# Shaping a minibinder for a PhnB-like protein

The surface this binder covers is mostly β-strand, bordered by loops and short helices, and it mixes nonpolar side chains with polar and charged ones. It belongs to a PhnB-like domain-containing protein from the Terrabacteria group.

Target sequence: MRTLEACLHFDGNCREVLDFYRSVFGGDHLILQTFGDGSPDMVVPESEHHKIMHATLNVGDGILMGSDIPTNMADCIRLSLVVGNNISLSYSPPSKADTNELFAKLSARDKVTMPPREIFWGTYFGTCTDRFGIHWQLNCNPSQG

The starting minibinder, 66 residues long: SPKFYVVRIAPDALVIYHMGILRLYRLTPEEAARLKNDEDIRRFIASELRREGINGTVYVLEPKYQ

The two are predicted to dock like this:
Amino acid sequence: MRTLEACLHFDGNCREVLDFYRSVFGGDHLILQTFGDGSPDMVVPESEHHKIMHATLNVGDGILMGSDIPTNMADCIRLSLVVGNNISLSYSPPSKADTNELFAKLSARDKVTMPPREIFWGTYFGTCTDRFGIHWQLNCNPSQG
Amino acid sequence: SPKFYVVRIAPDALVIYHMGILRLYRLTPEEAARLKNDEDIRRFIASELRREGINGTVYVLEPKYQ
């Protein structure tokens, strides 16, 4: 079975963002590796050794990945970080109560949201943007399977 | 030579970092049982890279649970 995983990129705040998601989703096994954990021959300035080389967090049945992009990493293929609005992460909480709780924890007060509500076909659905600029779609099937 | 940093994040999963690229590698049950320590993991990933024509240095890191 092949799977698709999301990997979020940051320019220095990956630890803060993934800690936030752990507090929101209650996921276990947050793993953070810094550039300072690498090898002596890693070409990342000492000022950026605290930045996150790789992070994983279990979210529901999936894995959310994250990484900081070093500013002057040799051979780095990235140019500059751009936070866009054309991608959302979809998550399906097991109940309306969980959906409301997640929405309240995720949504940034100054961002456009659609609070969870019953919509066509009986789906309980809401959208928000969190304070780190990540867009979410939260949906709950009322029958919960 | 290119450098690959590998962490075992679960009994059946490795994460491989290379120059800003993250790859989740799901282990088969047979692979998971065979890879018992860091040297097993290093040799396994080095062999996979060589099969792809890559002569890279593989560093296996201890997972840092938070």
């Amino acid at each position: 079975m092949r799977t698709l995983e999301a990997c979020l990129h940051f320019d220095g705040n990956c630890r803060e963002v993934l800690d936030f998601y752990r507090s929101v989703f209650g996921g276990d096994h947050l793993i953070l590796q810094t550039f300072g954990d690498g090898s002596p021959d890693m070409v990342v300035p000492e000022s950026e050794h605290h930045k996150i080389m790789h992070a994983t967090l279990n979210v529901g049945d999936g894995i959310l990945m994250g990484s900081d992009i070093p500013t002057n990493m040799a051979d780095c293929i990235r140019l500059s970080l751009v936070v866009g609005n054309n991608i959302s992460l979809s998550y399906s909480p097991p109940s309306k109560a969980d959906t409301n709780e997640l929405f309240a924890k995720l949504s940034a007060r100054d961002k456009v949201t659609m609070p969870p509500r019953e919509i066509f076909w009986g789906t309980y659905f809401g959208t928000c943007t969190d304070r780190f600029g990540i867009h979410w779609q939260l949906n709950c099937n009322p029958s919960q399977g | 030579s290119p450098k690959f940093y590998v962490v075992r994040i679960a009994p059946d999963a490795l994460v491989i970092y290379h120059m800003g690229i993250l790859r989740l590698y799901r282990l088969t049950p047979e692979e998971a049982a065979r890879l018992k320590n860091d040297e097993d993991i290093r040799r396994f990933i080095a062999s996979e890279l060589r099969r792809e024509g890559i002569n890279g240095t593989v560093y296996v890191l201890e997972p840092k649970y938070q």

All structures and binding changes here are computed, and none has been measured. Each design makes a few swaps in the template, the best binder so far, and is compared with it.

## Design 1

What happens with tyrosine in place of Pro63 and proline in place of Lys64, both in the binder's tail?

Result: The pair is predicted to weaken binding, and no reliable pose emerges. In the template, Pro63 touches target Ile31, while Lys64 pairs backbones with target Leu32 and forms a salt bridge with target Asp37. Proline has neither a charge nor a backbone NH, which may matter here.

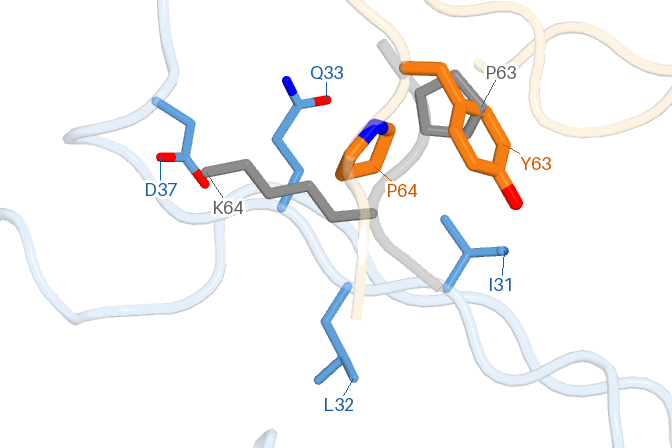
Proline replacing Lys64 and tyrosine replacing Pro63 near target Ile31, Leu32 and Asp37, with old side chains gray, new ones orange and target residues blue. The close-ups each come from a single predicted structure, whose polar contacts are dashed; the text follows the consensus of the predictions, so the two can differ.

## Design 2

How does the binder's sheet take lysine in place of Tyr17, asparagine in place of Leu22, aspartate in place of Arg26 and serine in place of Tyr59?

Result: These swaps are predicted to impair binding severely, leaving the pose uncertain. Tyr17 ordinarily rests against target Phe35, Met53 and Met73, and Leu22 against target Cys7, His54 and Ser67. Polar replacements probably cover these surfaces poorly.

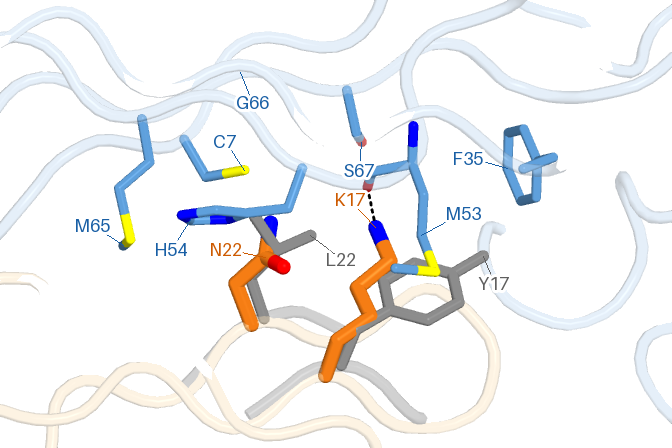
Lysine replacing Tyr17 and asparagine replacing Leu22 near target Phe35, Met53 and His54.

## Design 3

What about histidine in place of Tyr5 and glutamate in place of Leu22 in the sheet, with leucine in place of Lys64 and phenylalanine in place of Gln66 in the tail?

Result: The set is predicted to weaken binding. Without a dependable pose, explanations are tentative: position 22 acquires a charge, and the tail loses side chains that bond to target Asp37 and Arg15.

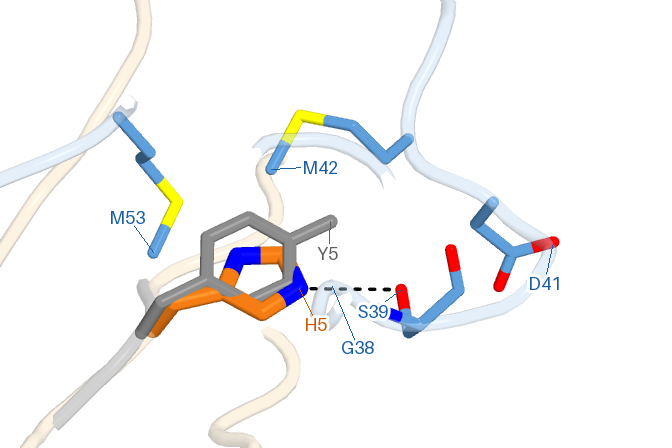
Histidine replacing Tyr5 near target Ser39, Met42 and Met53.

## Design 4

What follows from phenylalanine in place of Leu24, on strand 3, and leucine in place of Glu62, in the tail?

Result: This is predicted to impair binding, and the binder cannot be placed with confidence. Leu24 lies against target Glu5 and Ile63, where a ring may fit awkwardly. Glu62 meets target Gln33 through a backbone hydrogen bond, which says little about side-chain preference.

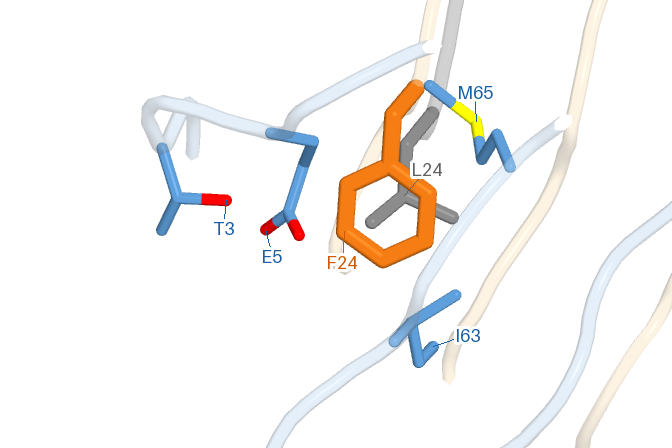
Phenylalanine replacing Leu24 near target Glu5, Ile63 and Met65.

## Design 5

How does the binder fare with glutamine in place of Val7, histidine in place of Tyr59, methionine in place of Leu61 and threonine in place of Pro63?

Result: The combination is predicted to weaken binding. The original residues, in strands 1 and 4 and the tail, contact the target between Ile31 and Asp41. No trustworthy pose shows which swap matters.

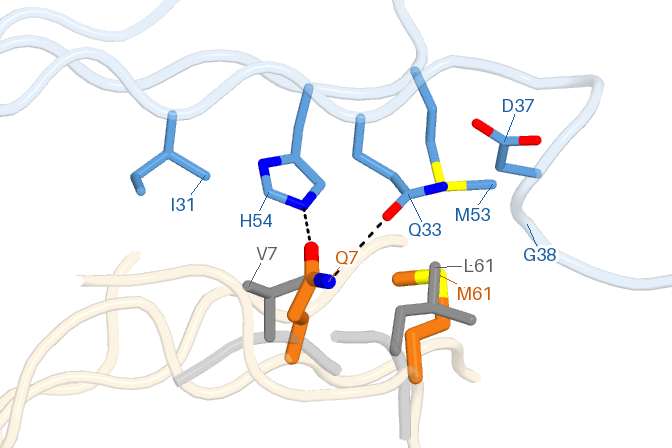
Glutamine replacing Val7 and methionine replacing Leu61 near target Gln33, Asp37 and Gly38.

## Design 6

What does strand 1 make of leucine in place of Lys3 and histidine in place of Tyr5?

Result: Together they are predicted to strengthen binding, and this becomes the template. Lys3 touches only target Asp41, whereas leucine also reaches target Ser39 and Met42, plausibly adding nonpolar burial. His5 retains tyrosine's contacts with target Gly38, Met42 and Met53 and hydrogen-bonds to the Ser39 backbone. The histidine also appears in design 3, so its companion swaps evidently matter.

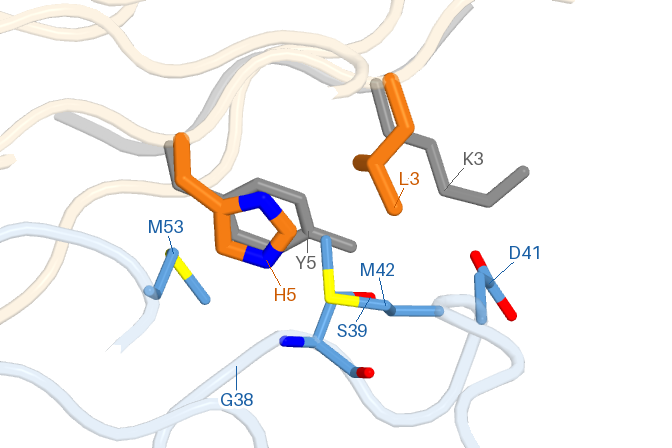
Leucine replacing Lys3 and histidine replacing Tyr5 near target Ser39, Asp41 and Met42.

## Design 7

What comes of alanine in place of Leu3, threonine in place of Val7 and methionine in place of Ile9, along strand 1, plus histidine in place of Lys64?

Result: They are predicted to impair binding greatly. Alanine hardly reaches the target loop, Met9 leaves target Ile31, and His64 reduces the salt bridge with target Asp37 to a hydrogen bond. These losses apparently outweigh Thr7's new hydrogen bond to target His54.

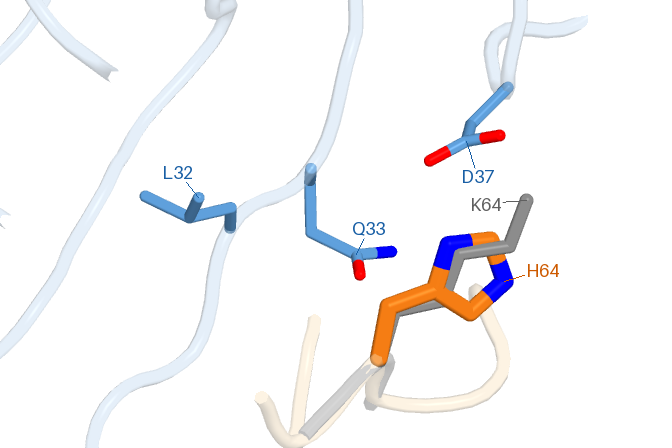
Histidine replacing Lys64 near target Leu32, Gln33 and Asp37.

## Design 8

How about threonine in place of Gly20, in a loop, and isoleucine in place of Leu22, on strand 3?

Result: The pair is predicted to improve binding and is carried forward. Glycine only grazes the target, but threonine settles against its helical Met73 and Ile77. Ile22 keeps target Met65 while losing Cys7, His54 and Ser67. The added contact at position 20 is the likelier benefit, though it is not tested alone.

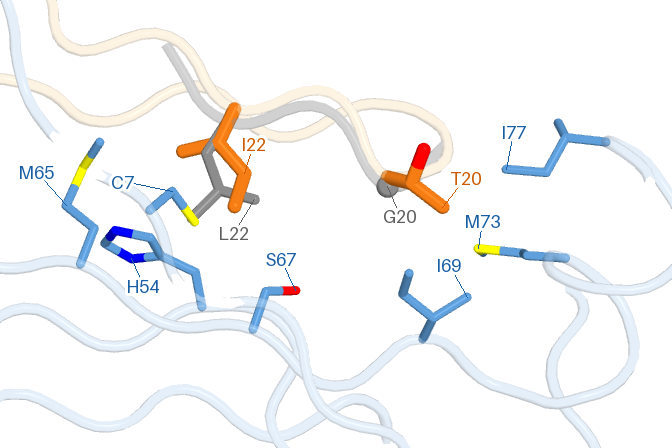
Threonine replacing Gly20 and isoleucine replacing Leu22 near target Met65, Met73 and Ile77.

## Design 9

What is the effect of glutamate in place of Leu3 and serine in place of Leu61, on strands 1 and 4?

Result: These are predicted to weaken binding sharply. Glu3 abandons target Met42 and brings a negative charge close to target Asp41. Ser61 loses leucine's packing against target Gln33 and Asp37. New hydrogen bonds, to target Ser39 and Gln33 respectively, seem poor compensation.

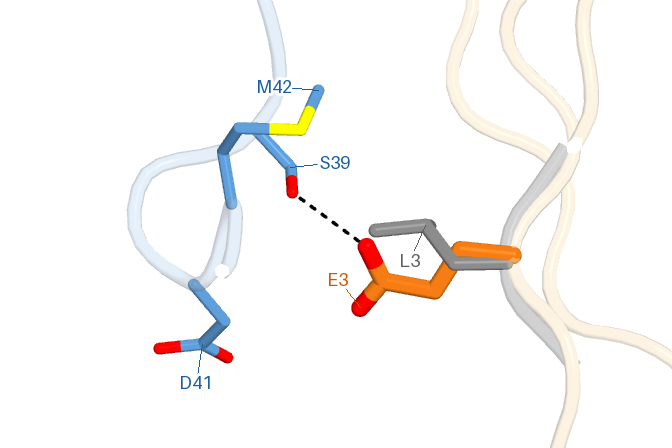
Glutamate replacing Leu3 near target Ser39, Asp41 and Met42.

## Design 10

How does strand 2 respond to asparagine in place of Val15 and phenylalanine in place of Tyr17?

Result: This design is predicted to impair binding heavily and has no dependable pose. Val15 normally touches target His54, and Tyr17 target Phe35, Met42 and Met53. Asparagine's polarity and weak preference for strands could be responsible, as could the missing tyrosine hydroxyl.

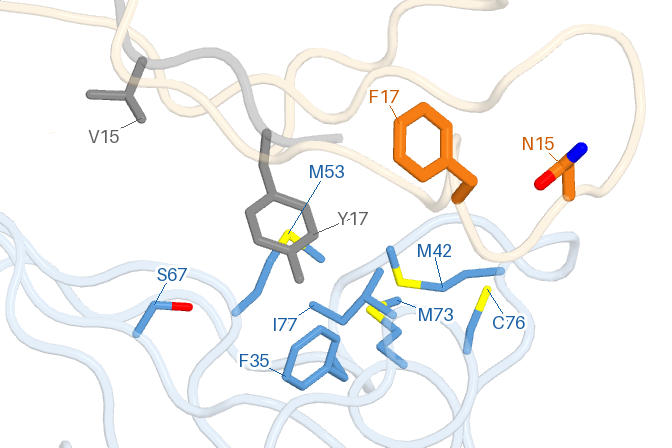
Asparagine replacing Val15 and phenylalanine replacing Tyr17, laid onto the template's pose near target Phe35, Met42 and Met53.

## Design 11

What if the tail carries phenylalanine in place of Lys64 and glutamate in place of Gln66?

Result: The swaps are predicted to weaken binding greatly. Backbone pairing with target Leu30 and Leu32 survives, and Glu66 forms a salt bridge with target Arg15. However, the bridge to target Asp37 and backbone hydrogen bonds involving target Gln33 and Arg22 disappear, apparently a poor trade.

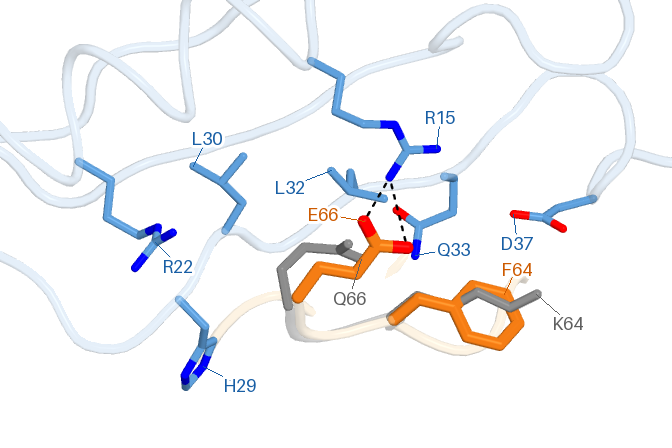
Phenylalanine replacing Lys64 and glutamate replacing Gln66 near target Arg15, Leu32 and Asp37.

## Design 12

What happens with glutamine in place of His5 and valine in place of Leu24, on strands 1 and 3?

Result: The two are predicted to impair binding severely. Gln5 keeps the hydrogen bond to target Ser39 but loses target Gly38, while Val24 shifts from target Glu5 to Met65. A flat ring may fit position 5 better, but these modest changes hardly explain so large an effect.

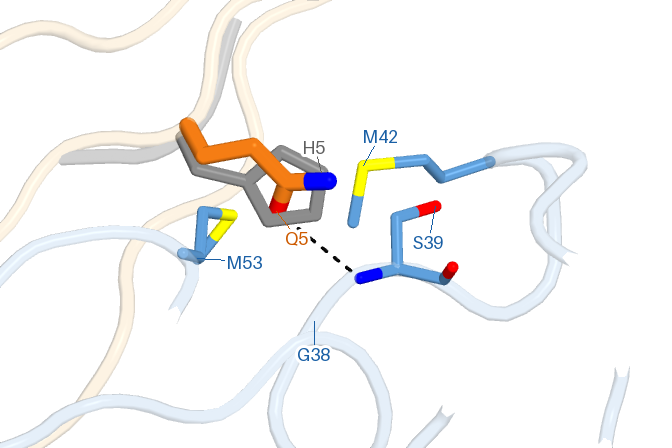
Glutamine replacing His5 near target Gly38, Ser39, Met42 and Met53.

## Design 13

What results from threonine in place of Val7, on strand 1, with alanine in place of Gly56, lysine in place of Glu62 and isoleucine in place of Tyr65, all outside the sheet?

Result: This set is predicted to strengthen binding and becomes the template. Threonine keeps valine's branched shape and its contact with target Gln33, and hydrogen-bonds to target His54, as in design 7. Ala56 makes no lasting contact, Lys62 preserves the backbone bond with target Gln33, and Ile65 covers target His29 and Ile31 as tyrosine does. Thr7 offers the clearest explanation, but no swap is isolated.

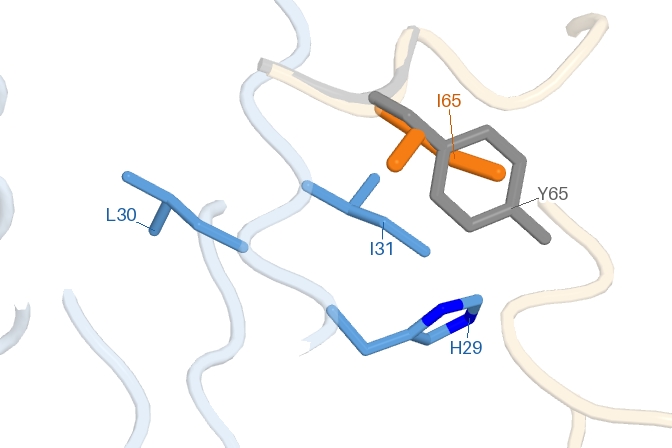
Isoleucine replacing Tyr65 near target His29, Leu30 and Ile31.

## Design 14

How does the sheet handle alanine in place of Thr7 and phenylalanine in place of Ile22?

Result: The pair is predicted to weaken binding substantially. Alanine loses the hydrogen bond to target His54 and scarcely reaches Gln33. Phe22 trades target Met65 for Cys7, His54 and Ser67. Leucine also reaches those three, so any penalty at position 22 may reflect the ring's bulk or the lost methionine contact.

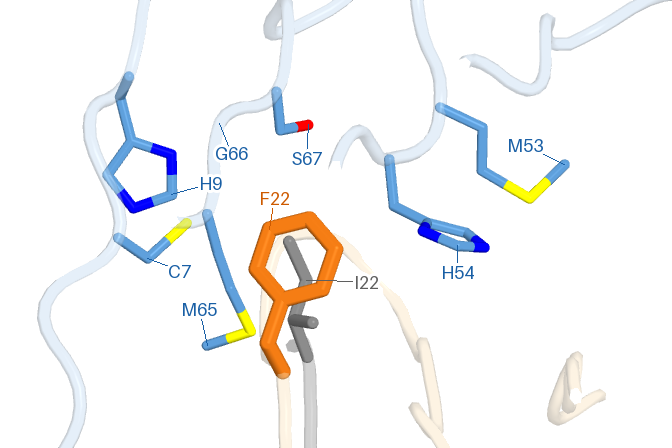
Phenylalanine replacing Ile22 near target Cys7, His54, Met65 and Ser67.

## Design 15

What about leucine in place of Ile22, on strand 3, and valine in place of Ile54, in a loop?

Result: Predicted binding is essentially unchanged, so the template stays. Leucine keeps target Met65 and regains Cys7, His54 and Ser67, while binder position 54 has no steady target contact either way. More contacts need not mean stronger predicted binding.

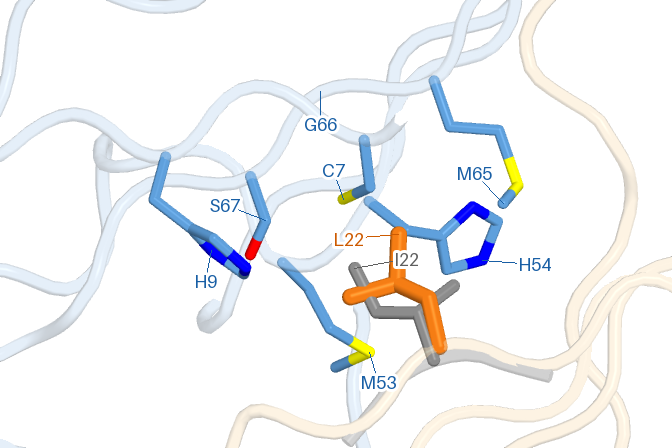
Leucine replacing Ile22 near target Cys7, His54, Met65 and Ser67.

## Design 16

And leucine in place of Ile22 with glutamine in place of Ala13, on strand 2?

Result: Predicted binding holds about level, and the template is retained. Gln13 merely brushes target Ile63, and Leu22 repeats its previous contacts. Leucine and isoleucine look interchangeable here, supporting Thr20 as the likelier source of design 8's gain.

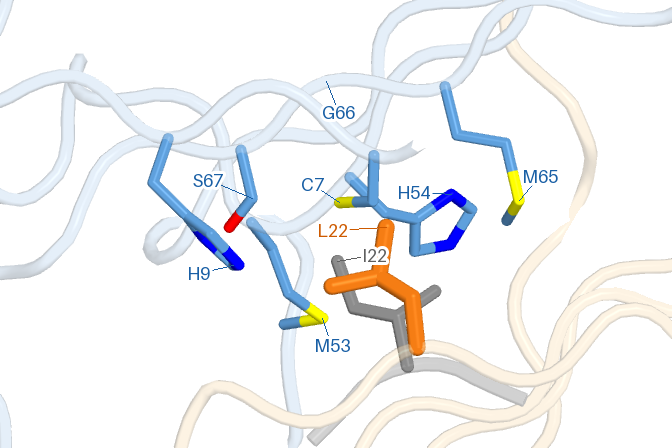
Leucine replacing Ile22 beside target Cys7, His54 and Met65.

## Design 17

What follows from serine in place of Ile9, valine in place of Tyr17 and isoleucine in place of Leu24 in the sheet, plus threonine in place of Ile65 in the tail?

Result: These are predicted to impair binding greatly. Ser9 and Thr65 both nearly lose touch with target Ile31. Val17 gives up target Phe35, Met42 and Met73, and Ile24 exchanges target Ile63 for Met65. The smaller side chains probably leave too much nonpolar surface uncovered.

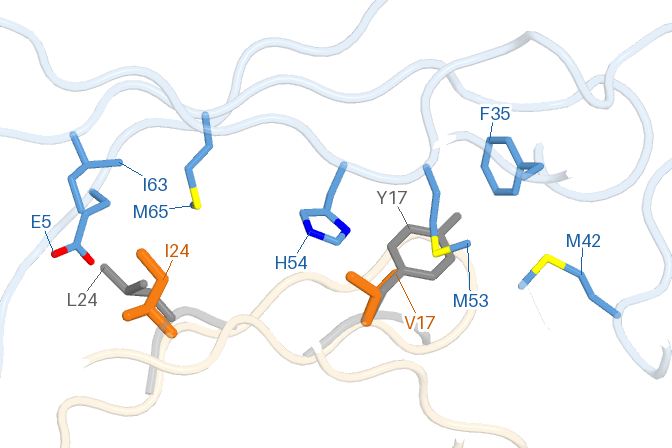
Valine replacing Tyr17 and isoleucine replacing Leu24 near target Phe35, Met53, Ile63 and Met65.

## Design 18

How does the binder fare with asparagine in place of Leu3 and arginine in place of Ile9 on strand 1, and tyrosine in place of Lys64 and leucine in place of Gln66 in the tail?

Result: The set is predicted to weaken binding sharply. Arg9 adds hydrogen bonds to target His29, Thr56 and Asn58. Yet Asn3 loses target Ser39 and Met42, Tyr64 loses the salt bridge with target Asp37, and Leu66 loses the bonds with target Arg15 and Arg22. Those losses seem to dominate.

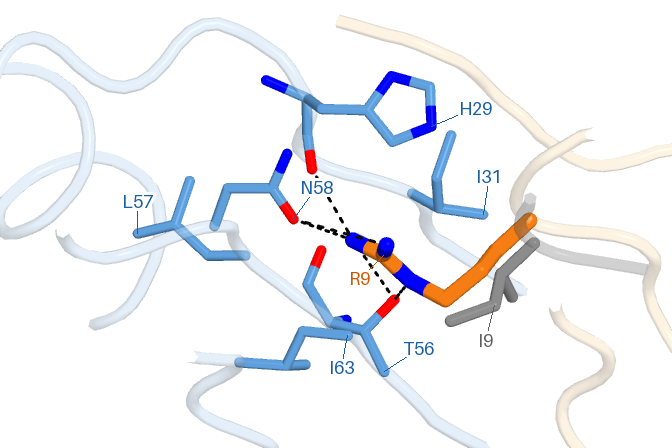
Arginine replacing Ile9 near target His29, Ile31, Thr56 and Asn58.

## What this target wants

Design 13, which includes the swaps from designs 6 and 8, is the best overall. It is predicted to bind far more strongly than the start, with a confidently modelled interface.

Final sequence: SPLFHVTRIAPDALVIYHMTIIRLYRLTPEEAARLKNDEDIRRFIASELRREGINATVYVLKPKIQ

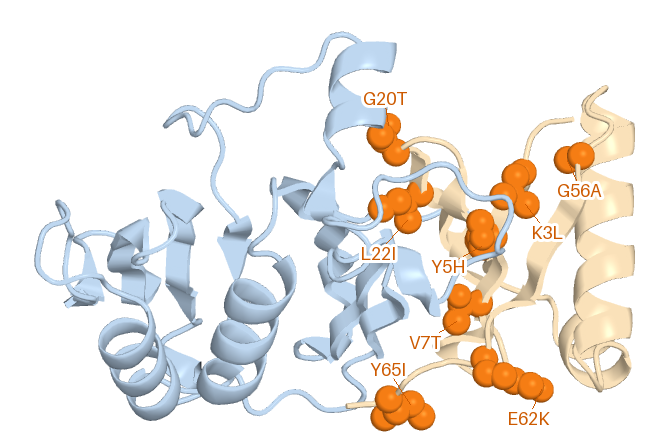
The final complex, with the target pale blue, the binder pale orange and side chains that differ from the start as orange spheres.

Because swaps come in groups, individual preferences are inferences. On strand 1, the predictions favor leucine at 3 against target Met42, histidine at 5 beside target Ser39, threonine at 7 bonding to target His54, and isoleucine at 9 over target Ile31.

Across the sheet and its loop, they favor valine at 15, tyrosine at 17 among target Phe35 and the methionines, and threonine at 20 against target Met73 and Ile77. Either leucine or isoleucine serves at 22, and leucine is preferred at 24 and 61.

In the tail, they favor backbone pairing with target Leu30 and Leu32, lysine at 64 for target Asp37, a sizeable nonpolar residue at 65, and glutamine at 66 by target Arg15. They disfavor an acid near target Asp41, trimming the side chains that cover nonpolar patches, and giving up packing or the Lys64 salt bridge for new polar bonds.